# Minibinder variants against a Chaetothyriales cupin

The target was a cupin type-1 domain-containing protein from Chaetothyriales.

Target sequence: MSADKVPTIVESSLTNNGQRTVVVSDLAPGAAAPPHYHTDFTETFTLIKGGMTVFLSPDMDEANLKPIPLEVGKPVTVPLNTLHSFIVPDEFTHVNVVFQPGSIGFEKTILIMRGMQEDHVYTNLSSPDSETGVMFYAVMSELTNTVVFVGKAKSDMDELQDVKGKAIEATKQELVAKYASEQQLKQAAGIE

Starting binder sequence: RRRRTSAALWWARFRFFFFGFVTVDELEELYEEAEEIAGDEYEIMLAFFLRASVEFFRRVRAQ

The predicted pose of the binder on its target:
């Protein structure tokens, strides 16, 4: 099983009037996501194979994150504005994730990351400096509607967006034009 | 050159963070690298983000 694949779009929001996005993620043992939340969509995790613990907090205090071990076929939904994270134990894991409503930004992010991987952007051919790397991170956070809630990092990201918003937008438009154009999104959705 | 290489390493590993392609062990490796390259405001910001993430997962693993 491949451990390090960009998620696969199973159902694009382009095919269902924006009602949902469905992806399958292939996760290596020990894979994890830090505490974060989304304002625009819920996420429903359904374990297909392996294991995953989802952590949810009733508030914005990471100390209050509580574990919910997934069971195969039993969905767990992360509500809007809910601080959450996850960790995969020591086994390969396949998980289905449903975004409701659908997130074209998340679909764009998947295509951008796939395109950057195929183009070897992080190799000797095209390695960004630290400012460009932070711009890419800010763009991915915006596209995925991801608010990373780890203290000072959130404050620094908010300040960056206030001060460098034009540069972030320009970087986003460049990445979208190259890797996640309307045509590329339709092709990934299976409608062209 | 050193700045370019360090940023590329962070970016390559960091871009999979939102999809769970980065393991806790890889985060700890990046944390050590962040200590070595945190020299401007952008590198410092990435280093703080990485440190906070590692500290969270260390707490989770310790339970």
């Amino acid at each position: 099983m491949s451990a390090d694949k960009v998620p696969t779009i199973v159902e694009s929001s382009l095919t269902n009037n924006g009602q949902r996005t469905v992806v399958v993620s292939d996760l290596a043992p020990g894979a994890a996501a830090p505490p974060h939340y989304h304002t625009d969509f819920t996420e429903t995790f359904t374990l297909i194979k392996g294991g995953m613990t989802v952590f949810l907090s009733p508030d914005m205090d990471e100390a209050n994150l509580k574990p919910i071990p997934l069971e195969v076929g039993k969905p767990v939904t992360v509500p809007l504005n809910t601080l959450h994270s996850f960790i995969v134990p020591d086994e390969f894991t396949h998980v289905n994730v449903v975004f409701q409503p659908g997130s074209i930004g998340f679909e764009k992010t998947i295509l951008i990351m796939r395109g950057m991987q195929e183009d070897h952007v992080y190799t000797n051919l095209s390695s960004p400096d630290s400012e460009t790397g932070v711009m890419f991170y800010a763009v991915m956070s915006e596209l995925t509607n991801t608010v990373v809630f780890v203290g000072k990092a959130k404050s620094d990201m908010d300040e960056l967006q206030d001060v460098k918003g034009k540069a972030i937008e320009a970087t986003k438009q460049e990445l979208v034009a190259k890797y996640a154009s309307e045509q590329q999104l339709k092709q990934a959705a299976g409608i062209e | 050159r050193r700045r370019r290489t360090s940023a590329a390493l962070w970016w390559a590993r960091f871009r999979f963070f939102f999809f769970g392609f980065v393991t806790v062990d890889e985060l700890e490796e990046l944390y050590e690298e962040a200590e070595e390259i945190a020299g401007d405001e952008y590198e410092i910001m990435l280093a703080f983000f990485l440190r906070a993430s590692v500290e969270f997962f260390r707490r989770v693993r310790a339970q």

All structures and binding changes described here were computed, not measured.

## The loop before helix 3

The first variant made p.Asp40His in a binder loop. The starting design could not be placed reliably on the target, so Asp40 had no known partners. Under this edit, predicted binding was worse. The variant's placement was also uncertain, leaving no contacts to explain the result, and the start remained the current lead.

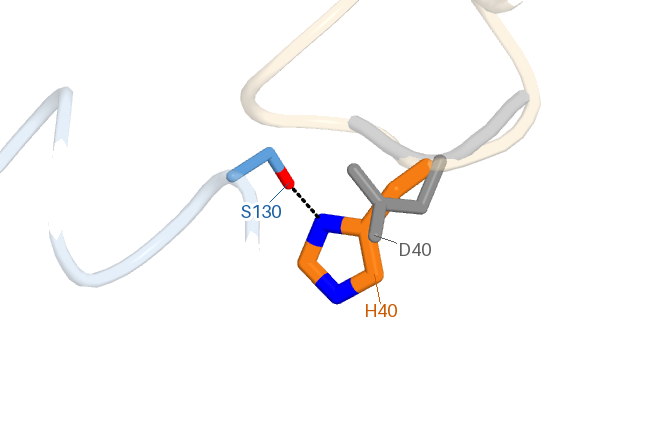
Binder edit p.Asp40His near target Ser130, with the old side chain gray, the new one orange and target residues blue. Here and below, any dashes link polar atoms that lie close in one sampled model; only those that persist from model to model count as bonds in the text.

## The aromatic faces of helices 1 and 3

The edit p.Phe56Tyr added a hydroxyl to a helix 3 ring whose partners were likewise unknown. With it, the binder was expected to bind better, and this variant became the current lead. It now had a defined position, with Tyr56 resting against target Pro35, Leu65 and Ser85 and hydrogen bonding to that serine. A ring with a polar tip plausibly suited this partly nonpolar patch.

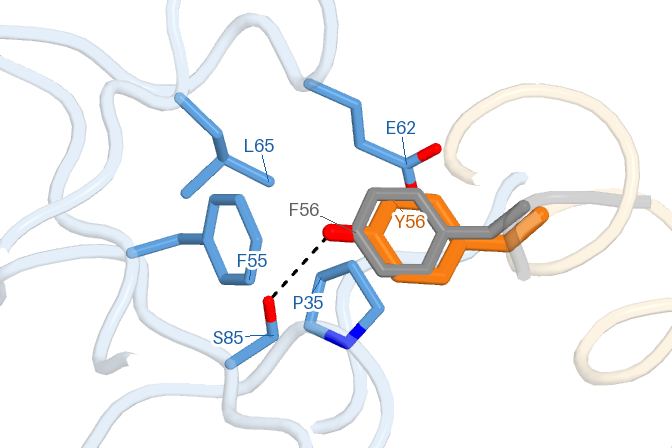
Binder edit p.Phe56Tyr with target Pro35, Leu65 and Ser85.

The next variant paired p.Phe17Tyr in helix 1 with p.Phe57Pro in helix 3. Phe17 had touched target Pro34, Tyr137 and Val148, while Phe57 had covered target Ala32, Ala33 and Pro34. The predicted effect on affinity was strongly detrimental, and no dependable placement remained. Proline may have distorted helix 3, but neither edit was tried alone.

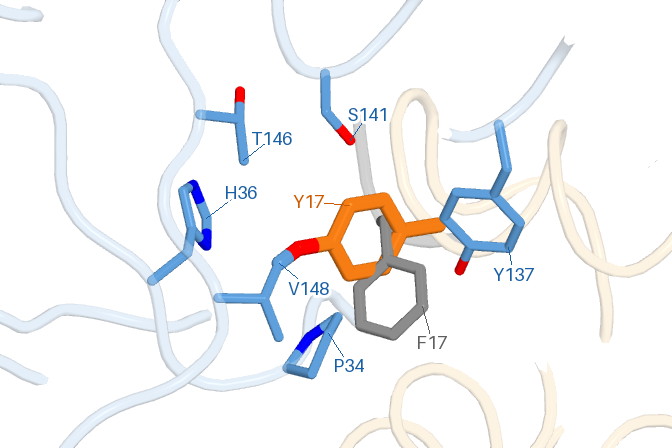
Binder edit p.Phe17Tyr with target Pro34, Tyr137 and Val148.

Another variant combined p.Trp10Phe with p.Tyr56Phe. In helix 1, Trp10 had met target Pro128 and Gly133, while Tyr56 had supplied the bond to target Ser85. This set was predicted to underperform the current lead. The binder shifted, Phe10 found no lasting partner, and Phe56 kept its neighbors without the hydrogen bond. Either loss could have mattered.

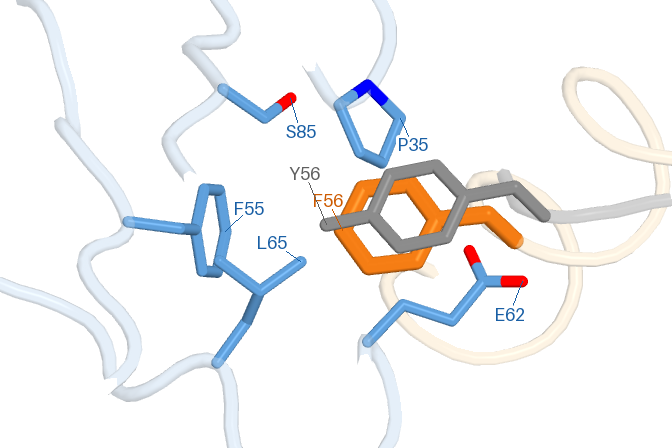
Binder edit p.Tyr56Phe with target Pro35, Leu65 and Ser85.

## Around target Ser130

The edit p.Tyr42Asp replaced a helix 3 ring that lay against target Ser130, Glu131 and Val134 and hydrogen bonded to that glutamate. Against the current lead, the variant was predicted to bind far more weakly. Its position became uncertain, probably because aspartate gave up the ring's packing and brought a negative charge close to target Glu131.

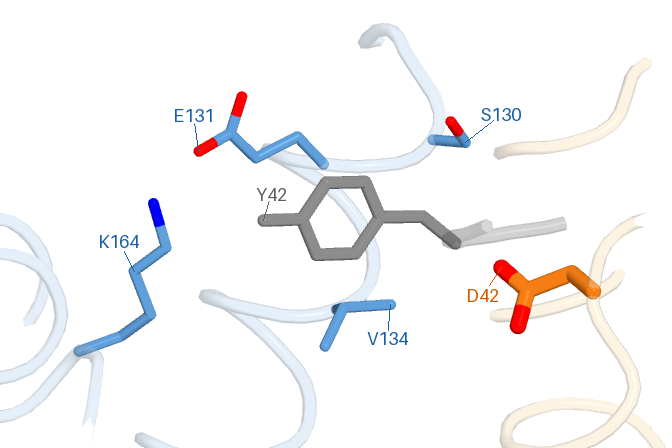
Binder edit p.Tyr42Asp, overlaid on the earlier pose, with target Ser130, Glu131 and Val134.

In helix 1, p.Ser6Thr added a methyl group to a residue touching target Ser130. Under this edit, modelled binding was essentially unaffected. Thr6 met the same serine, suggesting that the methyl fitted but added little. The current lead kept Ser6.

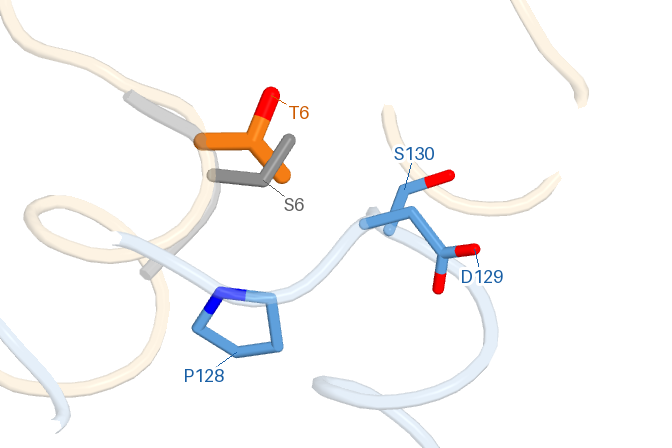
Binder edit p.Ser6Thr with target Pro128, Asp129 and Ser130.

The edits p.Ala7Gln, p.Arg15Asn, p.Glu26Ile and p.Glu43Thr came together. Ala7 had nestled against target Tyr122, Ser127 and Pro128. The others had only grazed the target: Arg15 at Ser2, Ala3 and Met113, Glu26 at Met1, and Glu43 at Ser130. With these edits, the binder was expected to bind far worse, and it could no longer be positioned reliably. Glutamine may have crowded the alanine's site, though its effect was not isolated.

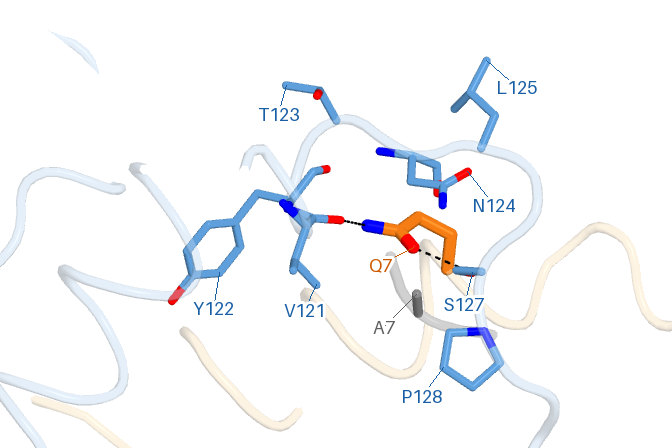
Binder edit p.Ala7Gln with target Tyr122, Ser127 and Pro128.

## Target Pro34, Pro35 and the N-terminal segment

One variant combined p.Phe16Ala, p.Phe17Val, p.Tyr42Phe and p.Tyr56Phe. Phe16 had covered target Ala32 and Pro34, and Phe17 target Pro34, Tyr137 and Val148. Tyr42 and Tyr56 had hydrogen bonded to target Glu131 and Ser85, respectively. In the prediction, this set underperformed the current lead. Ala16 and Val17 only skimmed the surface and both hydrogen bonds disappeared, so the cost could have come from packing, polar contacts or both.

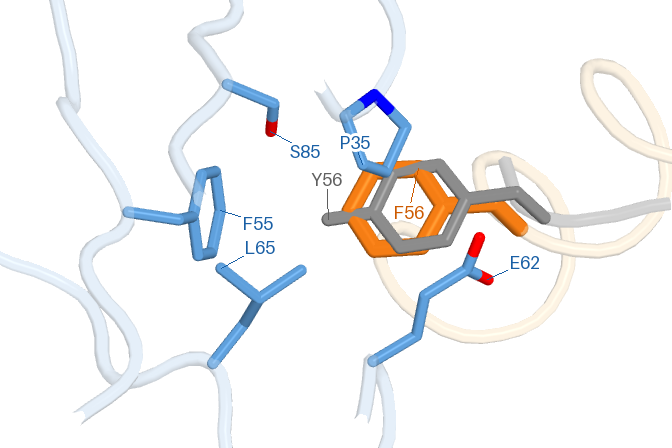
Binder edit p.Tyr56Phe with target Pro35, Leu65 and Ser85.

In the loop after helix 1, p.Phe21Gln replaced a ring lying against target Lys5, Val6, Pro7 and Leu27. The variant was predicted to bind more tightly than the current lead and took its place. Gln21 hydrogen bonded to the backbone of target Asp4 and Lys5, and binder Phe18 gained contact with target Tyr137. The available backbone groups of this target loop seemed better served by an amide than by a ring.

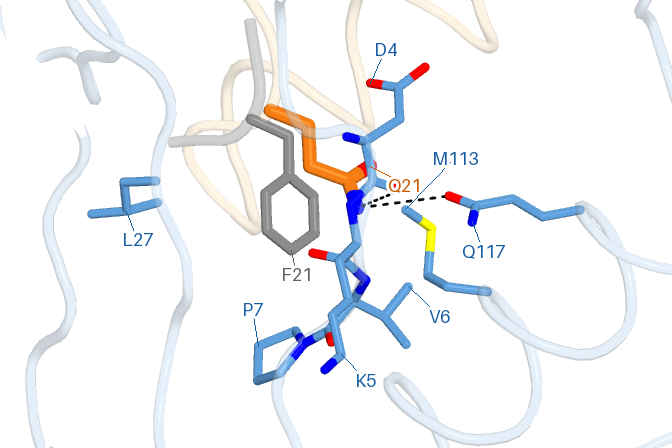
Binder edit p.Phe21Gln with target Asp4, Lys5, Val6, Pro7 and Leu27.

With Gln21 in place, p.Tyr56Phe alone removed the hydroxyl that bonded to target Ser85. Under this edit, predicted binding was far worse, and the binder had no trustworthy placement. That hydrogen bond appeared to help anchor this version of the design.

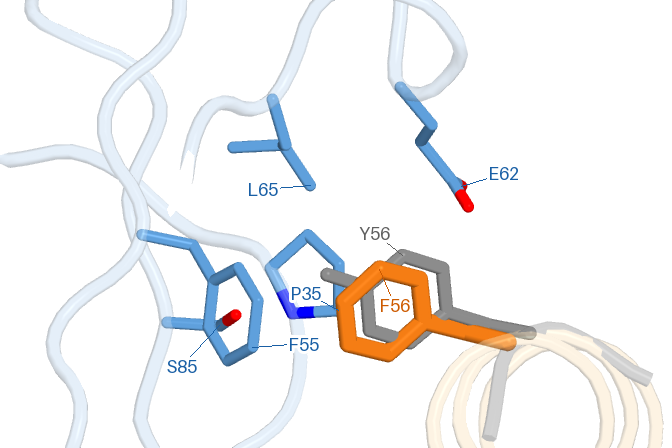
Binder edit p.Tyr56Phe with target Pro35, Leu65 and Ser85.

## The start of helix 2

The edit p.Val24Phe enlarged a residue whose backbone hydrogen bonded to that of target Gly30. With it, the binder was expected to bind worse. Phe24 held no consistent contact, and binder Trp10, Phe17 and Phe18 all lost touch with target Tyr137. Although contacts formed elsewhere, the bulky ring may have disturbed how helix 1 was seated.

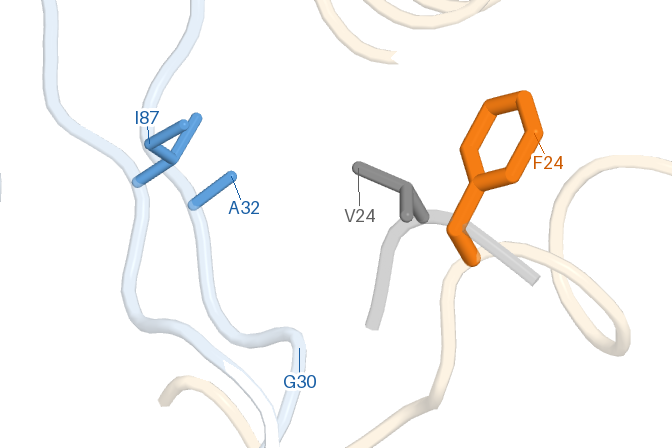
Binder edit p.Val24Phe with target Gly30, Ala32 and Ile87.

## Along helix 3

The edit p.Phe49Val shrank a side chain that touched target Tyr137, Ala153, Asp156 and Met157. The computed effect on affinity was detrimental. Val49 met only target Phe149, and binder Arg15 lost its salt bridge to target Asp4. Valine was probably too short to fill the ring's space.

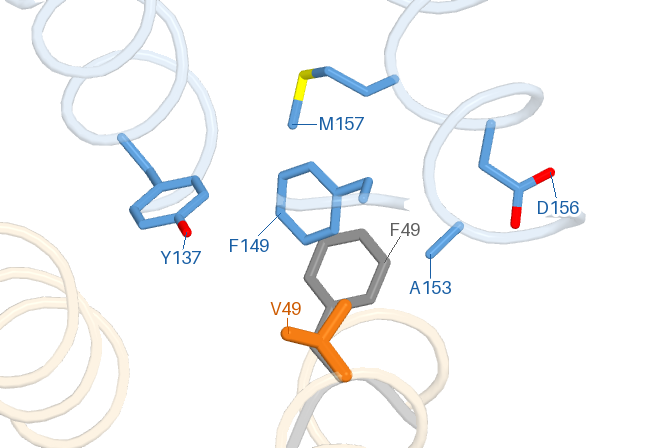
Binder edit p.Phe49Val with target Tyr137, Phe149, Ala153 and Met157.

Next, p.Tyr56Glu put a carboxylate where the ring had met target Pro35, Leu65 and Ser85. The variant fell far behind the current lead in predicted binding, and its position was unresolved. Glutamate can accept hydrogen bonds, but it presumably could not replace the ring's nonpolar packing, and nearby target Glu62 may have repelled it.

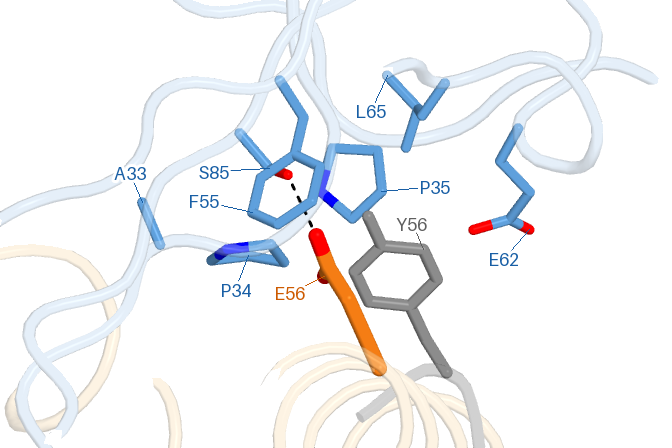
Binder edit p.Tyr56Glu with target Pro35, Glu62, Leu65 and Ser85.

The edit p.Phe49Tyr added a hydroxyl to the ring lying among target Tyr137, Ala153, Asp156 and Met157. Against the current lead, the variant was predicted to bind far more weakly. Of those target partners, Tyr49 kept only Ala153, while picking up target Phe149. Taken with the valine result, this suggested a site that needed a large side chain without a polar tip.

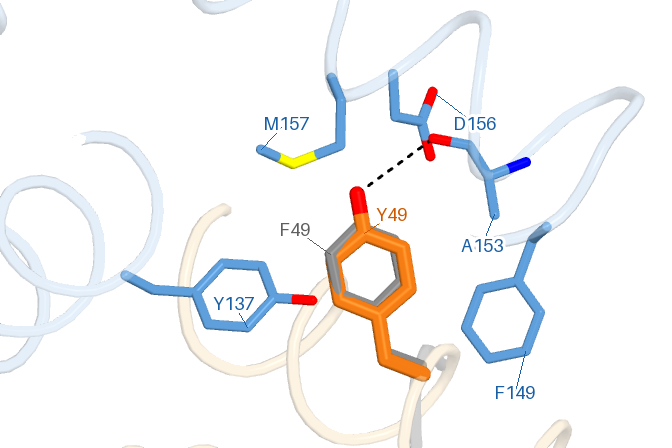
Binder edit p.Phe49Tyr with target Tyr137, Phe149, Ala153 and Met157.

## Around target Tyr137 and Ala32

In helix 1, p.Phe14Ala and p.Phe17Thr were made together. Phe14 had touched target Met113 and Met140, and Phe17 target Pro34, Tyr137 and Val148. Under these edits, predicted binding was far better, and both entered the current lead. Ala14 sat against target Phe136 and Tyr137, while Thr17 kept target Pro34 and Tyr137 and hydrogen bonded to the latter. Binder Trp11, Phe16 and Phe19 gained contacts with target Phe136, Ala33 and Val6, respectively. Smaller side chains may have let the helix settle closer, but neither edit could be credited alone.

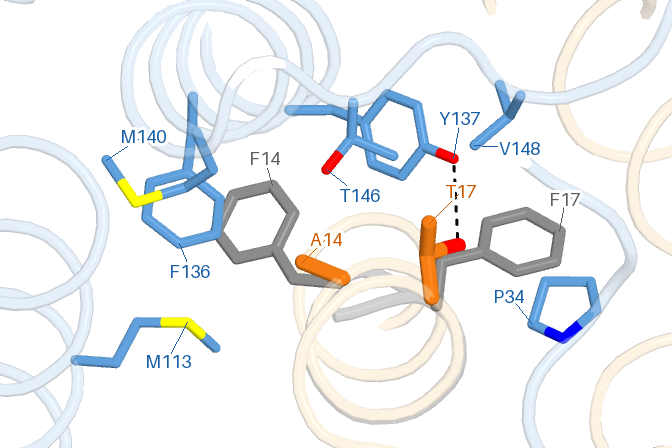
Binder edits p.Phe14Ala and p.Phe17Thr with target Pro34, Met113, Phe136, Tyr137 and Met140.

Another pair was p.Phe16Arg and p.Ala52Leu. Phe16 had spanned target Ala32, Ala33 and Pro34, while Ala52 in helix 3 had just brushed target Phe149. With both edits, the binder was expected to bind far worse, and no reliable arrangement emerged. A charge on the nonpolar loop or crowding by leucine could have been responsible.

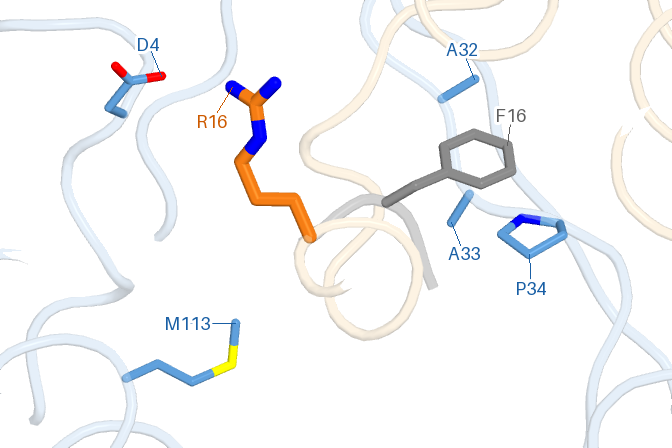
Binder edit p.Phe16Arg, overlaid on the earlier pose, with target Ala32, Ala33 and Pro34.

A further variant combined p.Arg13Ala, p.Phe48Glu, p.Tyr56Phe and p.Phe57Ile. Arg13 had touched target Tyr137, and Phe48 target Lys152 and Ala153. Tyr56 had bonded to target Ser85, and Phe57 had covered target Ala32, Ala33, Pro34 and Ile87. This set was predicted to outperform the current lead and was kept. Ala13 still met target Tyr137, Glu48 had no stable partner, Phe56 lost the hydrogen bond but added contact with target Glu62, and Ile57 retained only target Ala32. Binder Phe49 and Ala52 both reached target Val150. Repacking of helix 3 may have offset the missing hydroxyl, though no single edit's contribution was clear.

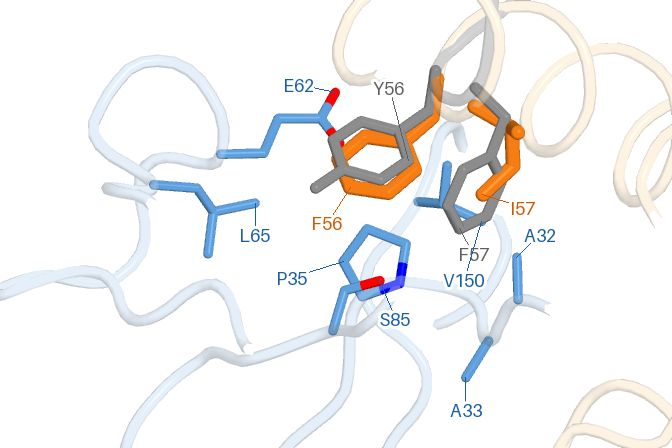
Binder edits p.Tyr56Phe and p.Phe57Ile with target Ala32, Pro35, Glu62, Leu65 and Ser85.

## The whole interface

That variant was the best overall, with far better predicted binding than the start. It carried p.Arg13Ala, p.Phe14Ala, p.Phe17Thr, p.Phe21Gln, p.Phe48Glu and p.Phe57Ile, with position 56 back at phenylalanine.

Final binder sequence: RRRRTSAALWWAAARFTFFGQVTVDELEELYEEAEEIAGDEYEIMLAEFLRASVEFIRRVRAQ

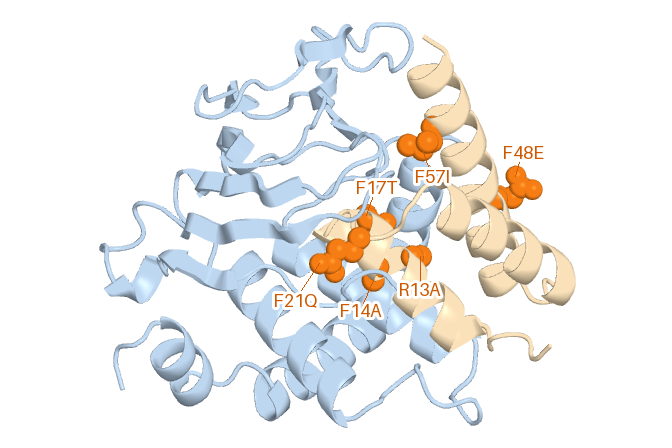
The final complex, with the target pale blue, the binder pale orange and side chains that differ from the start as orange spheres.

The predictions favored a helix 1 with small residues near target Tyr137, namely Ala14 together with a hydrogen-bonding Thr17. Around them, binder Trp10, Trp11, Phe18 and Phe19 lay against the target's helices, and Phe16 covered target Ala32 to Pro34, although none of these rings was edited alone. They also favored an amide at binder position 21 for the target's N-terminal backbone, and valine over phenylalanine at 24.

On helix 3, the predictions favored tyrosine at 42, phenylalanine at 49 and an aromatic ring at 56, whose hydroxyl helped whenever it was isolated but was absent from the best combination. They disfavored acids at 42 or 56 and a shorter or hydroxyl-bearing side chain at 49. Binder Gln7, Arg16, Leu52 and Pro57 warranted caution, though each appeared only alongside other edits.